Scientist: The target is a bacterial protein of the DsrE/DsrF-like family, with this sequence: MIKNKEGKMRKISVLLSFCILFVSACGYDSGNSKNLLIVVTTDDPVTQLMSMVLADRSIKKGATVDMLLCGSAGSLAVKDSAEVFLKPQNTSPQMMLKNLIQQNVNVELCPLYLSNSEKSISNLIDGVSVAKPCRIADKLLNEKTKILSY

The binder is a nanobody of 126 residues, which starts as: QVQLQESGGGLVQAGGSLRLSCAASGGIDNLYSLAWFRQAPGKAREFAAGINSVWDKTDYEDSVKGRFTISRDNAKNTMYLQMNSLKPEDTAVYYCAASTLVEMGVKLPPEKYDYWGKGTQVTVSS

Co-folded model of the target and the binder:
């Protein structure tokens, strides 16, 4: 931001104007669309937890984060699933997932997990909804959405 | 806790139209199977039309196909049944039904639905 005007900054102002024009011509739009979809499919707890950490860090950088749990990762959404506690803070992926829900991350479970189990939405931790494939496809095709798959 | 309330029933001449509404207290987004059932006098309750909102599929009983259209409006938490070209055989009590279970099909038997409205009478005169 070059709103501060000092006479000794004419050289810098010319360079900044030139750099600003050059940056504008390069079309930096990638940093303004902060929608992140994280698809978690793995049953590896360390990898699952890292996906949660990246979600948390992305929220703190102003992103809107959606998280989709599919396949083996679907058990993260189920109450009373076995948890693996990880160093250094002795936290589990599900504990972190619950924290992300409290931070307004939209967490959805792939419907095929439920259709292939005897579980219903009442078996899910609070704040998890069932994904609708058409809506997920819309997110995947949205040019403003970055996609990360684990 | 979900409660379903039907409206829009009444008396109509054959060939006419009615639009039934089903308002869902507590919201419609987590009601993954939605349906209209109907029960004619002396008959069992039968499926008329349904939505599987997970897979975006609709289906209809053969006798109403092409005449009835099921739809929903998530902003209003309401499901609709547009009934056109009504026949005296469509005379029945119409019930909206919903389930939070994730099913693969659309036409489900009545025991699969957890929530039911009290019903609205549709009478089609000749």
């Amino acid at each position: 931001m070059i709103k501060n005007k000092e006479g000794k900054m004419r050289k810098i102002s010319v360079l900044l104007s030139f750099c600003i024009l050059f940056v504008s011509a390069c079309g930096y739009d990638s940093g303004n669309s902060k929608n992140l979809l994280i698809v978690v499919t793995t049953d590896d707890p360390v990898t699952q937890l890292m996906s949660m950490v990246l979600a948390d860090r992305s929220i703190k950088k102003g992103a809107t984060v959606d998280m989709l749990l599919c396949g083996s990762a679907g058990s993260l959404a189920v109450k009373d699933s076995a948890e693996v506690f990880l160093k250094p803070q002795n936290t589990s992926p599900q504990m972190m997932l619950k924290n992300l829900i409290q931070q307004n991350v939209n967490v959805e479970l792939c419907p095929l997990y439920l259709s292939n189990s005897e579980k219903s939405i009442s078996n899910l931790i609070d704040g998890v909804s069932v994904a609708k494939p058409c809506r997920i496809a819309d997110k995947l095709l949205n040019e403003k959405t970055k996609i990360l798959s684990y | 806790q979900v409660q379903l309330q039907e409206s829009g029933g009444g008396l109509v001449q054959a060939g006419g139209s009615l639009r039934l509404s089903c308002a869902a207290s507590g919201g419609i987004d987590n009601l993954y199977s939605l349906a209209w059932f109907r029960q004619a006098p002396g008959k069992a309750r039968e499926f008329a039309a349904g939505i599987n909102s997970v897979w975006d599929k609709t289906d209809y009983e053969d006798s109403v196909k092409g005449r009835f259209t099921i739809s929903r409006d998530n902003a209003k938490n309401t499901m609709y049944l547009q009934m056109n070209s009504l026949k005296p055989e469509d005379t029945a009590v119409y019930y909206c039904a919903a389930s939070t279970l994730v099913e693969m099909g659309v036409k489900l038997p009545p025991e699969k639905y957890d929530y039911w409205g009290k019903g609205t009478q549709v009478t089609v005169s000749s």

What is the site like?

Colleague: It is mostly helical. The target offers nonpolar side chains at Pro111, Leu112, Leu114, Ile121, Val130 and Pro133, several serines, and positive charges at Lys132 and Arg135. Numbering runs sequentially along each chain, without an antibody scheme. Every structure and binding outcome we discuss is a computational prediction rather than a measurement.

Scientist: The first trial is Ile28Thr + Ser53Val, in the binder's CDR1 and CDR2 loops. How does it fare?

Colleague: Computed binding goes down. One change adds a hydroxyl and the other removes one, but neither design has a reliable placement on the target, so contacts cannot explain it. The starting design remains the parent, meaning the best so far, on which the next trial is built.

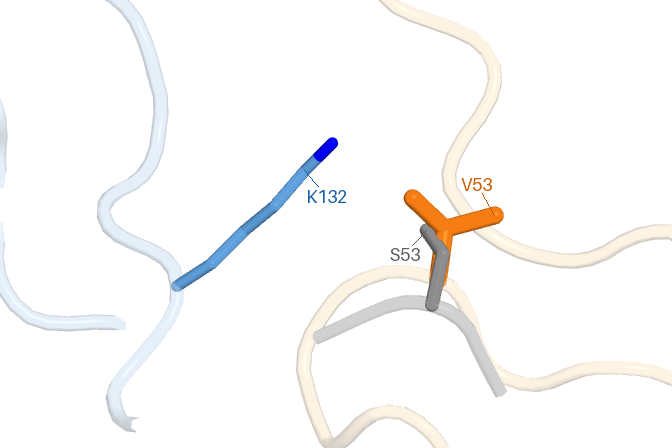
Ser53Val near target Lys132, with the old side chain in gray, the new one in orange and the target in blue. Only one of the repeated predictions is pictured each time, with dashes for its possible hydrogen bonds; the description keeps to bonds found in a majority of the models.

Scientist: What about Thr100Tyr, in CDR3?

Colleague: It underperforms in silico. A large aromatic side chain replaces a small polar one, and the nanobody still has no settled position.

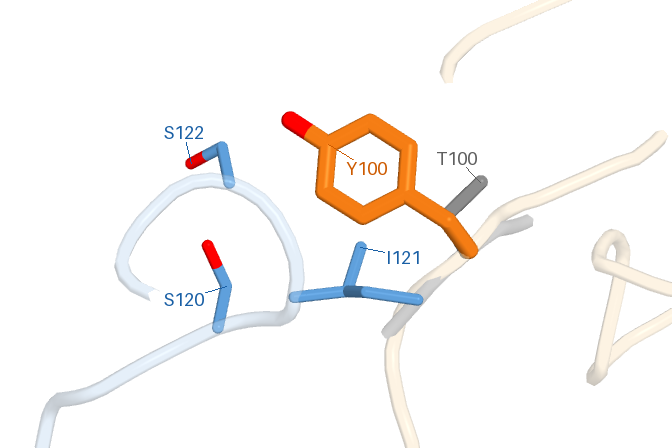
Thr100Tyr with target Ser120, Ile121 and Ser122.

Scientist: And Asp56Ser + Thr100Ser?

Colleague: Computed binding falls again. CDR2 loses a negative charge and CDR3 a methyl group, but with no dependable complex, I cannot say which matters.

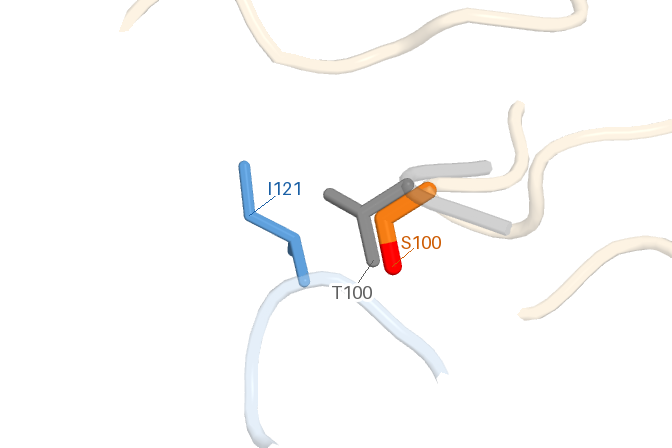
Thr100Ser beside target Ile121.

Scientist: What does Val102Ile do in CDR3?

Colleague: It underperforms the parent in silico. The side chain stays branched and nonpolar while growing by one carbon. The placement remains uncertain, and so does the reason.

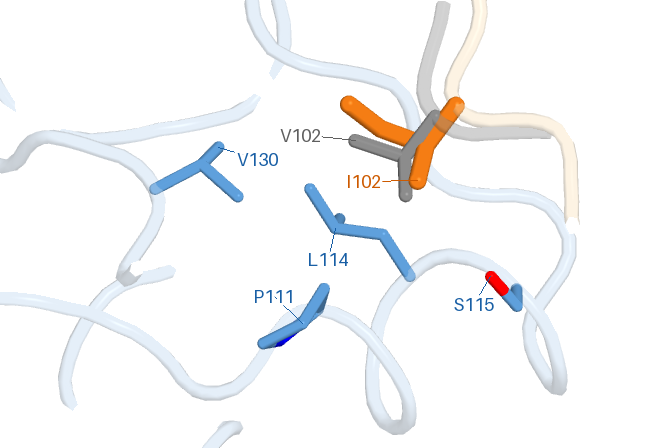
Val102Ile with target Pro111, Leu114, Ser115 and Val130.

Scientist: How about Asp56Glu, in CDR2?

Colleague: Computed binding goes up, and this becomes the parent. The nanobody now takes a defined position, with its Glu56 forming a salt bridge to target Arg135. Glutamate has the same charge as aspartate but is one methylene longer, so the gain plausibly comes from reach.

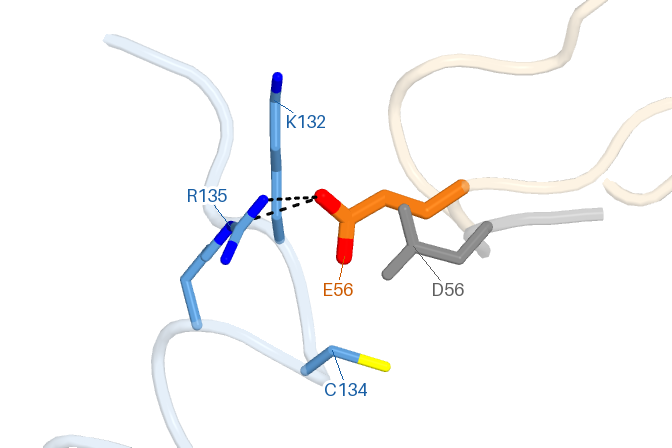
Asp56Glu with target Lys132, Cys134 and Arg135.

Scientist: With Glu56 in place, what happens with Thr100Tyr?

Colleague: Computed binding drops sharply. The parent's Thr100 only grazes target Ile121, and with tyrosine the defined placement is lost. The ring may be hard to accommodate among this parent's other side chains.

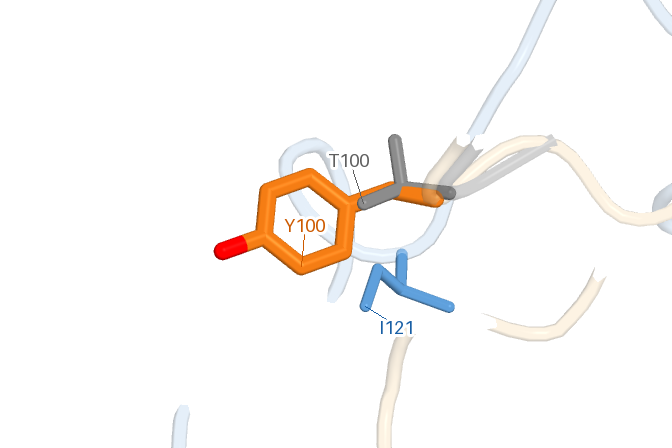
Thr100Tyr next to target Ile121.

Scientist: And Tyr32Gln, in CDR1?

Colleague: That underperforms in silico. The binder's Tyr32 rests against target Ile121 and Val130, whereas the glutamine variant has no clear docking position. A flexible polar amide is probably a poor substitute beside those nonpolar residues.

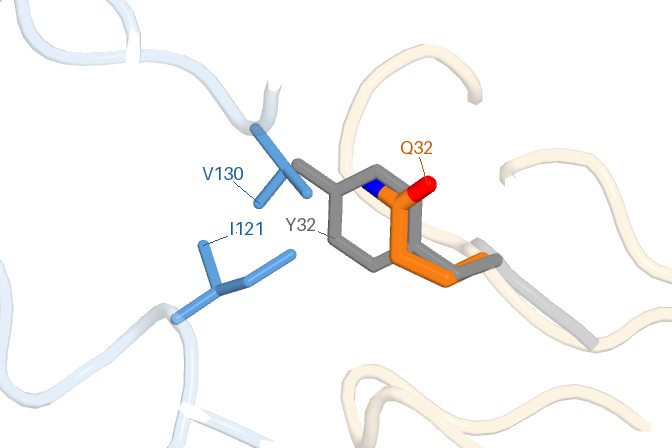
Tyr32Gln with target Ile121 and Val130.

Scientist: What comes of Tyr32Gly + Thr100Tyr?

Colleague: The pair outperforms the parent in silico, and both changes are carried forward. Gly32 gives up the old ring's packing and just brushes target Ile121. Tyr100 now lies against target Ile121 and Ser122, and its backbone hydrogen-bonds to that of Ile121. Elsewhere, binder Val102 gains a backbone hydrogen bond to target Ser115, and Glu56 packs against target Lys132. The binder's framework Arg72 also comes near that lysine, a potentially unfavorable meeting of positive charges.

Since Thr100Tyr alone underperforms on the same parent, its effect depends on position 32. My inference is that two tyrosines compete for the space around Ile121, and glycine makes room.

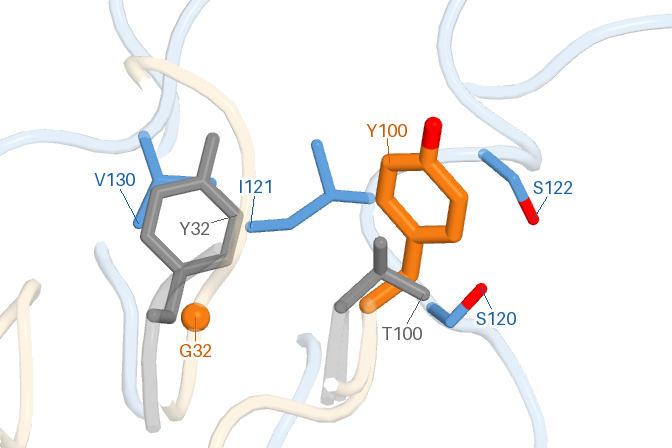
Tyr32Gly + Thr100Tyr with target Ser120, Ile121, Ser122 and Val130.

Scientist: How does Val54Ile fare in CDR2?

Colleague: Computed binding is about level, so the parent keeps valine. Both side chains sit against target Pro111 and Val130. The extra carbon seems tolerated, but finds no new partner.

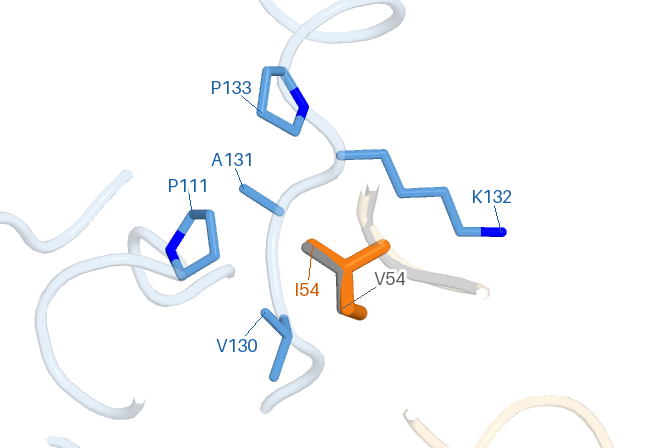
Val54Ile with target Pro111 and Val130 through Pro133.

Scientist: What about Val54Thr + Val102Thr + Met104Phe?

Colleague: It underperforms by a wide margin in silico, with no reliable placement. In the parent, Val54 contacts target Pro111 and Val130, Val102 nestles among target Pro111, Leu114 and Ile121, and Met104 covers target Leu112. Threonine resembles valine in shape, but would put hydroxyls into these nonpolar contacts, while phenylalanine replaces a flexible chain with a rigid ring. Any of the three could be responsible.

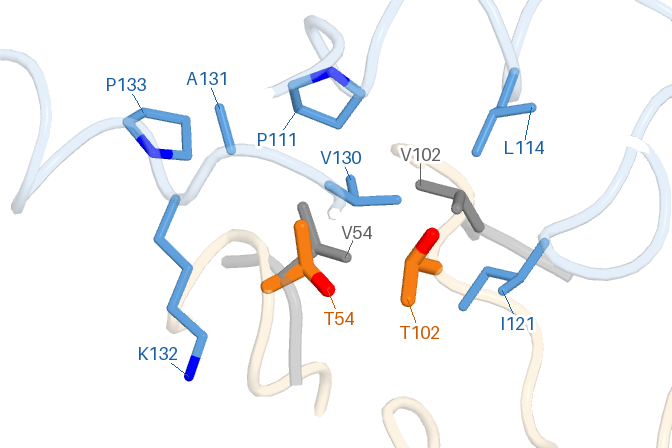
Val54Thr + Val102Thr amid target residues including Pro111, Leu114, Ile121 and Val130.

Scientist: And Trp55Leu + Tyr100Leu + Val102Asn?

Colleague: Computed binding goes down steeply, and the complex becomes uncertain. The parent's Trp55 spans target Leu112 and Pro133, while its Tyr100 and Val102 both meet target Ile121. The trial removes two aromatic rings and brings an amide to a hydrophobic patch. Lost packing is a reasonable explanation, but the changes cannot be separated here.

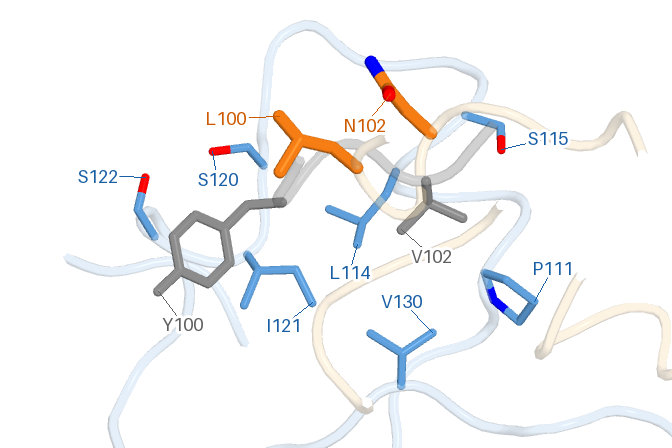
Tyr100Leu + Val102Asn amid target residues including Pro111, Leu114, Ser115 and Ile121.

Scientist: What does Glu56Asp + Tyr100Arg do?

Colleague: It strongly underperforms in silico and has no settled position. Shortening Glu56 may cost its salt bridge to target Arg135 and its packing on Lys132, consistent with the earlier comparison of these two acids. But arginine also puts a charge where Tyr100 meets target Ile121 and Ser122, so neither change can take the blame alone.

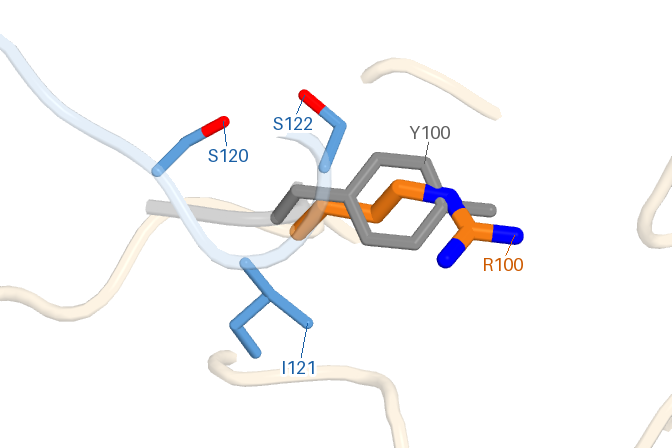
Tyr100Arg with target Ser120, Ile121 and Ser122.

Scientist: How about Leu31Asn, in CDR1?

Colleague: Computed binding falls a long way. The binder's Leu31 makes only glancing contact with target Ile121, yet asparagine leaves the nanobody without a dependable placement. That contact hardly explains so large a loss. Perhaps leucine helps hold the loop in shape.

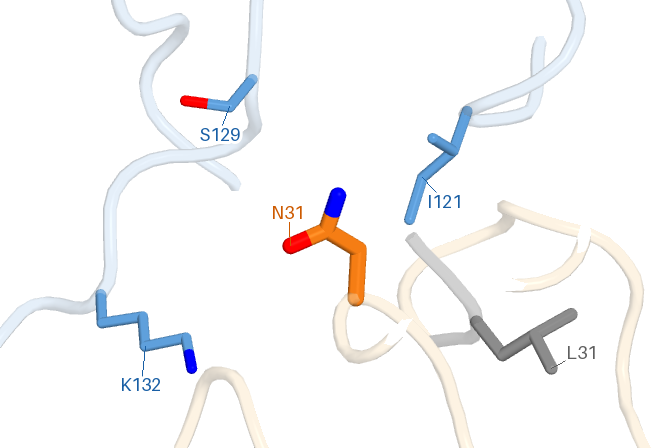
Leu31Asn laid onto the parent's pose, with target Ile121, Ser129 and Lys132.

Scientist: And Trp55Thr, in CDR2?

Colleague: It underperforms heavily in silico. Tryptophan's broad ring lies across target Leu112 and Pro133, and with threonine no clear complex emerges. A small polar side chain probably cannot cover that surface. This time the loss can be assigned to position 55 itself.

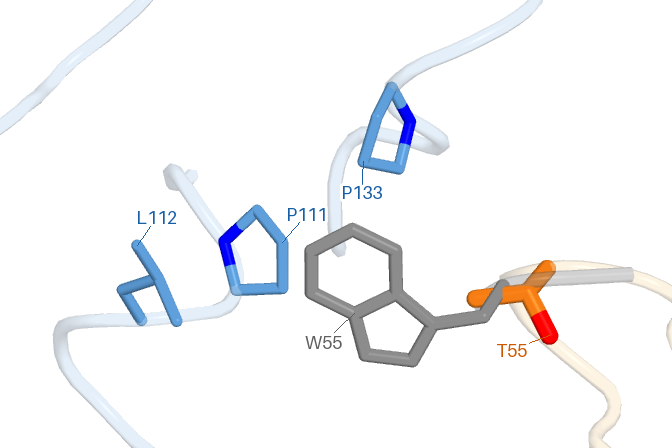
Trp55Thr overlaid on the parent's pose, with target Pro111, Leu112 and Pro133.

Scientist: What happens with Tyr100Ile?

Colleague: Computed binding is essentially unchanged, and tyrosine stays. Isoleucine packs against target Ser120 instead of Ile121 and Ser122, but keeps the backbone-to-backbone hydrogen bond with Ile121. That suggests the main-chain pairing matters more here than the aromatic ring.

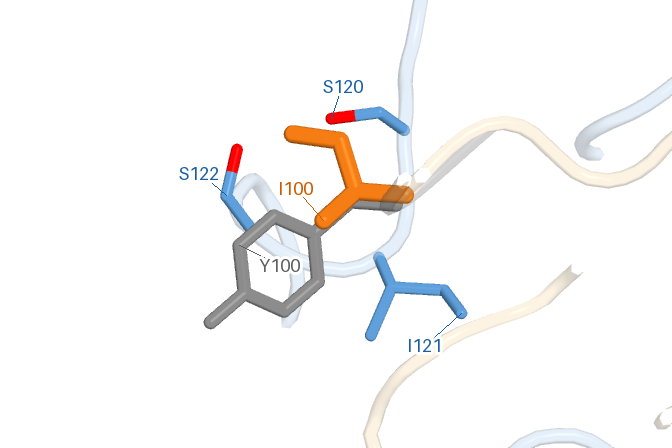
Tyr100Ile with target Ser120, Ile121 and Ser122.

Scientist: What does Ser53Val do by itself on this parent?

Colleague: Computed binding rises, giving a new parent. Serine and valine both only skim target Lys132, but the binder's Asp29 gains a salt bridge to that lysine. The effect may be indirect, with the branched valine adjusting how the loops sit. The same change is part of the underperforming first trial, where both the parent and the accompanying Ile28Thr make it a different test.

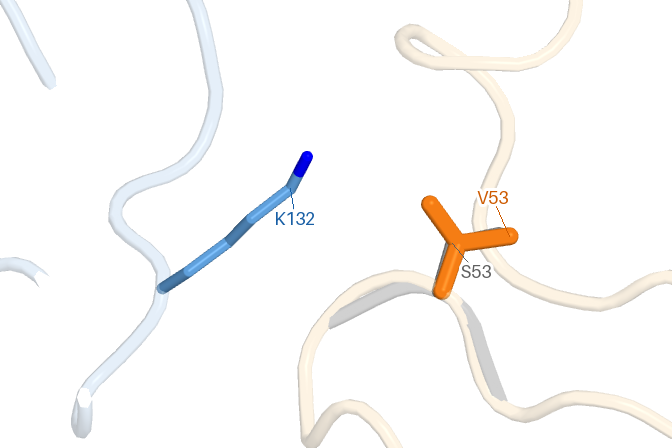
Ser53Val beside target Lys132.

Scientist: How does Asn30Gly + Leu34Ile + Val54Ile fare?

Colleague: It outperforms the parent in silico, and all three changes are kept. The contacts do not show why. Binder position 30 still grazes target Ile121, position 34 has no persistent target contact either way, and position 54 still meets target Pro111 and Val130. Tyr100 even loses its packing against target Ser122. Since Val54Ile alone is neutral on an earlier parent, the CDR1 changes may help through loop shape, but neither is isolated.

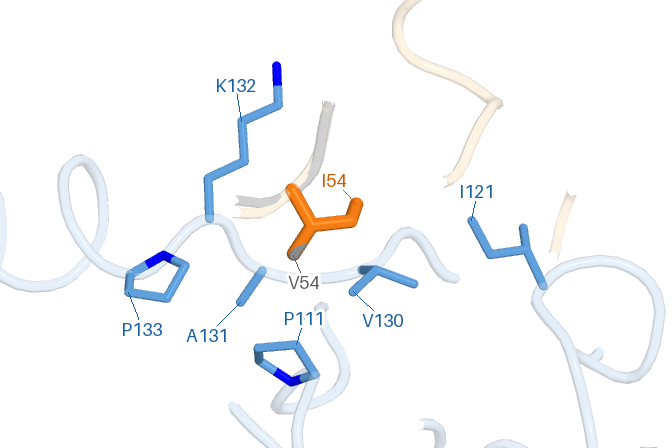
Val54Ile with target Pro111, Ile121 and Val130 through Pro133.

Scientist: And Ile54Leu + Leu101Ile?

Colleague: Computed binding goes down sharply, so the parent stands. Leu54 keeps contact with target Val130 but loses Pro111, and binder Val102 loses its backbone hydrogen bond to target Ser115. Position 101 just brushes target Ser120 in either form. Both changes only move a branch point, so shape seems to matter. Valine and isoleucine, which branch next to the backbone, both reach Pro111 from position 54, though Leu101Ile could also be disturbing its neighbor Val102.

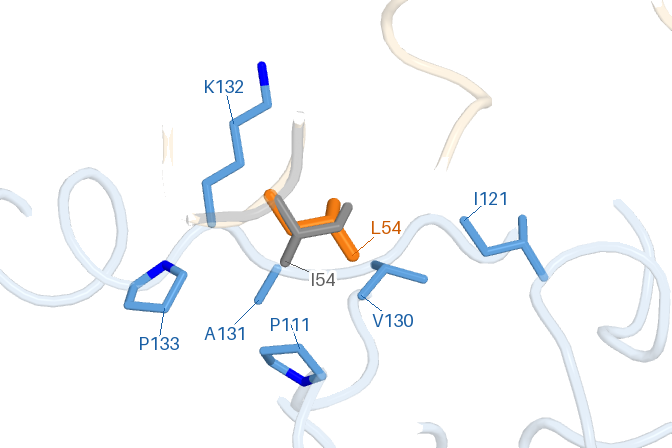
Ile54Leu with target Pro111, Ile121 and Val130 through Pro133.

Scientist: Which design comes out best overall?

Colleague: The one carrying Asn30Gly + Tyr32Gly + Leu34Ile + Ser53Val + Val54Ile + Asp56Glu + Thr100Tyr. It far outperforms the starting design in silico, and its interface is confidently predicted. Its sequence is: QVQLQESGGGLVQAGGSLRLSCAASGGIDGLGSIAWFRQAPGKAREFAAGINVIWEKTDYEDSVKGRFTISRDNAKNTMYLQMNSLKPEDTAVYYCAASYLVEMGVKLPPEKYDYWGKGTQVTVSS

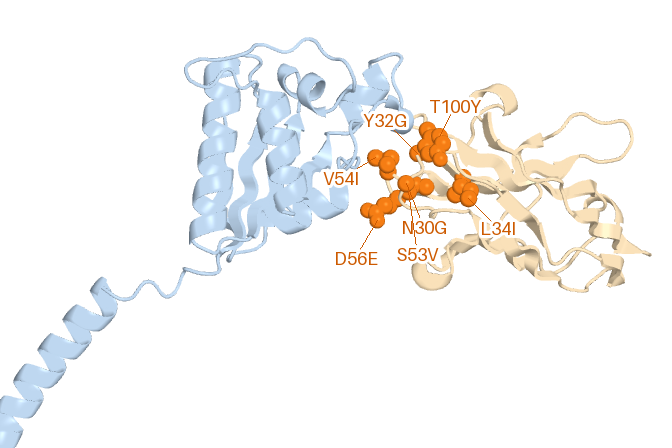
The whole final complex, with the target in pale blue, the binder in pale orange and side chains that differ from the start as orange spheres.

Scientist: So what does this target want from a binder?

Colleague: The predictions favor nonpolar packing from CDR2 and CDR3, supported by acidic side chains. In CDR2, that means isoleucine or valine at 54 against target Pro111 and Val130, and a broad tryptophan at 55 over Leu112 and Pro133. In CDR3, Val102 meets target Pro111, Leu114 and Ile121 and hydrogen-bonds to Ser115, while Met104 covers Leu112, although neither binder residue is changed alone in a well-defined complex. Position 100 pairs its backbone with target Ile121 and accepts tyrosine or isoleucine when position 32 is glycine. For the target's positive charges, the models favor the longer acid, glutamate, at 56 to reach Arg135, and place binder Asp29 against Lys132.

They argue against polar replacements at binder positions 31 and 55, and less directly at 54 and 102. They also disfavor shortening Glu56, keeping tyrosines at both 32 and 100, and switching the branching at 54 and 101 together.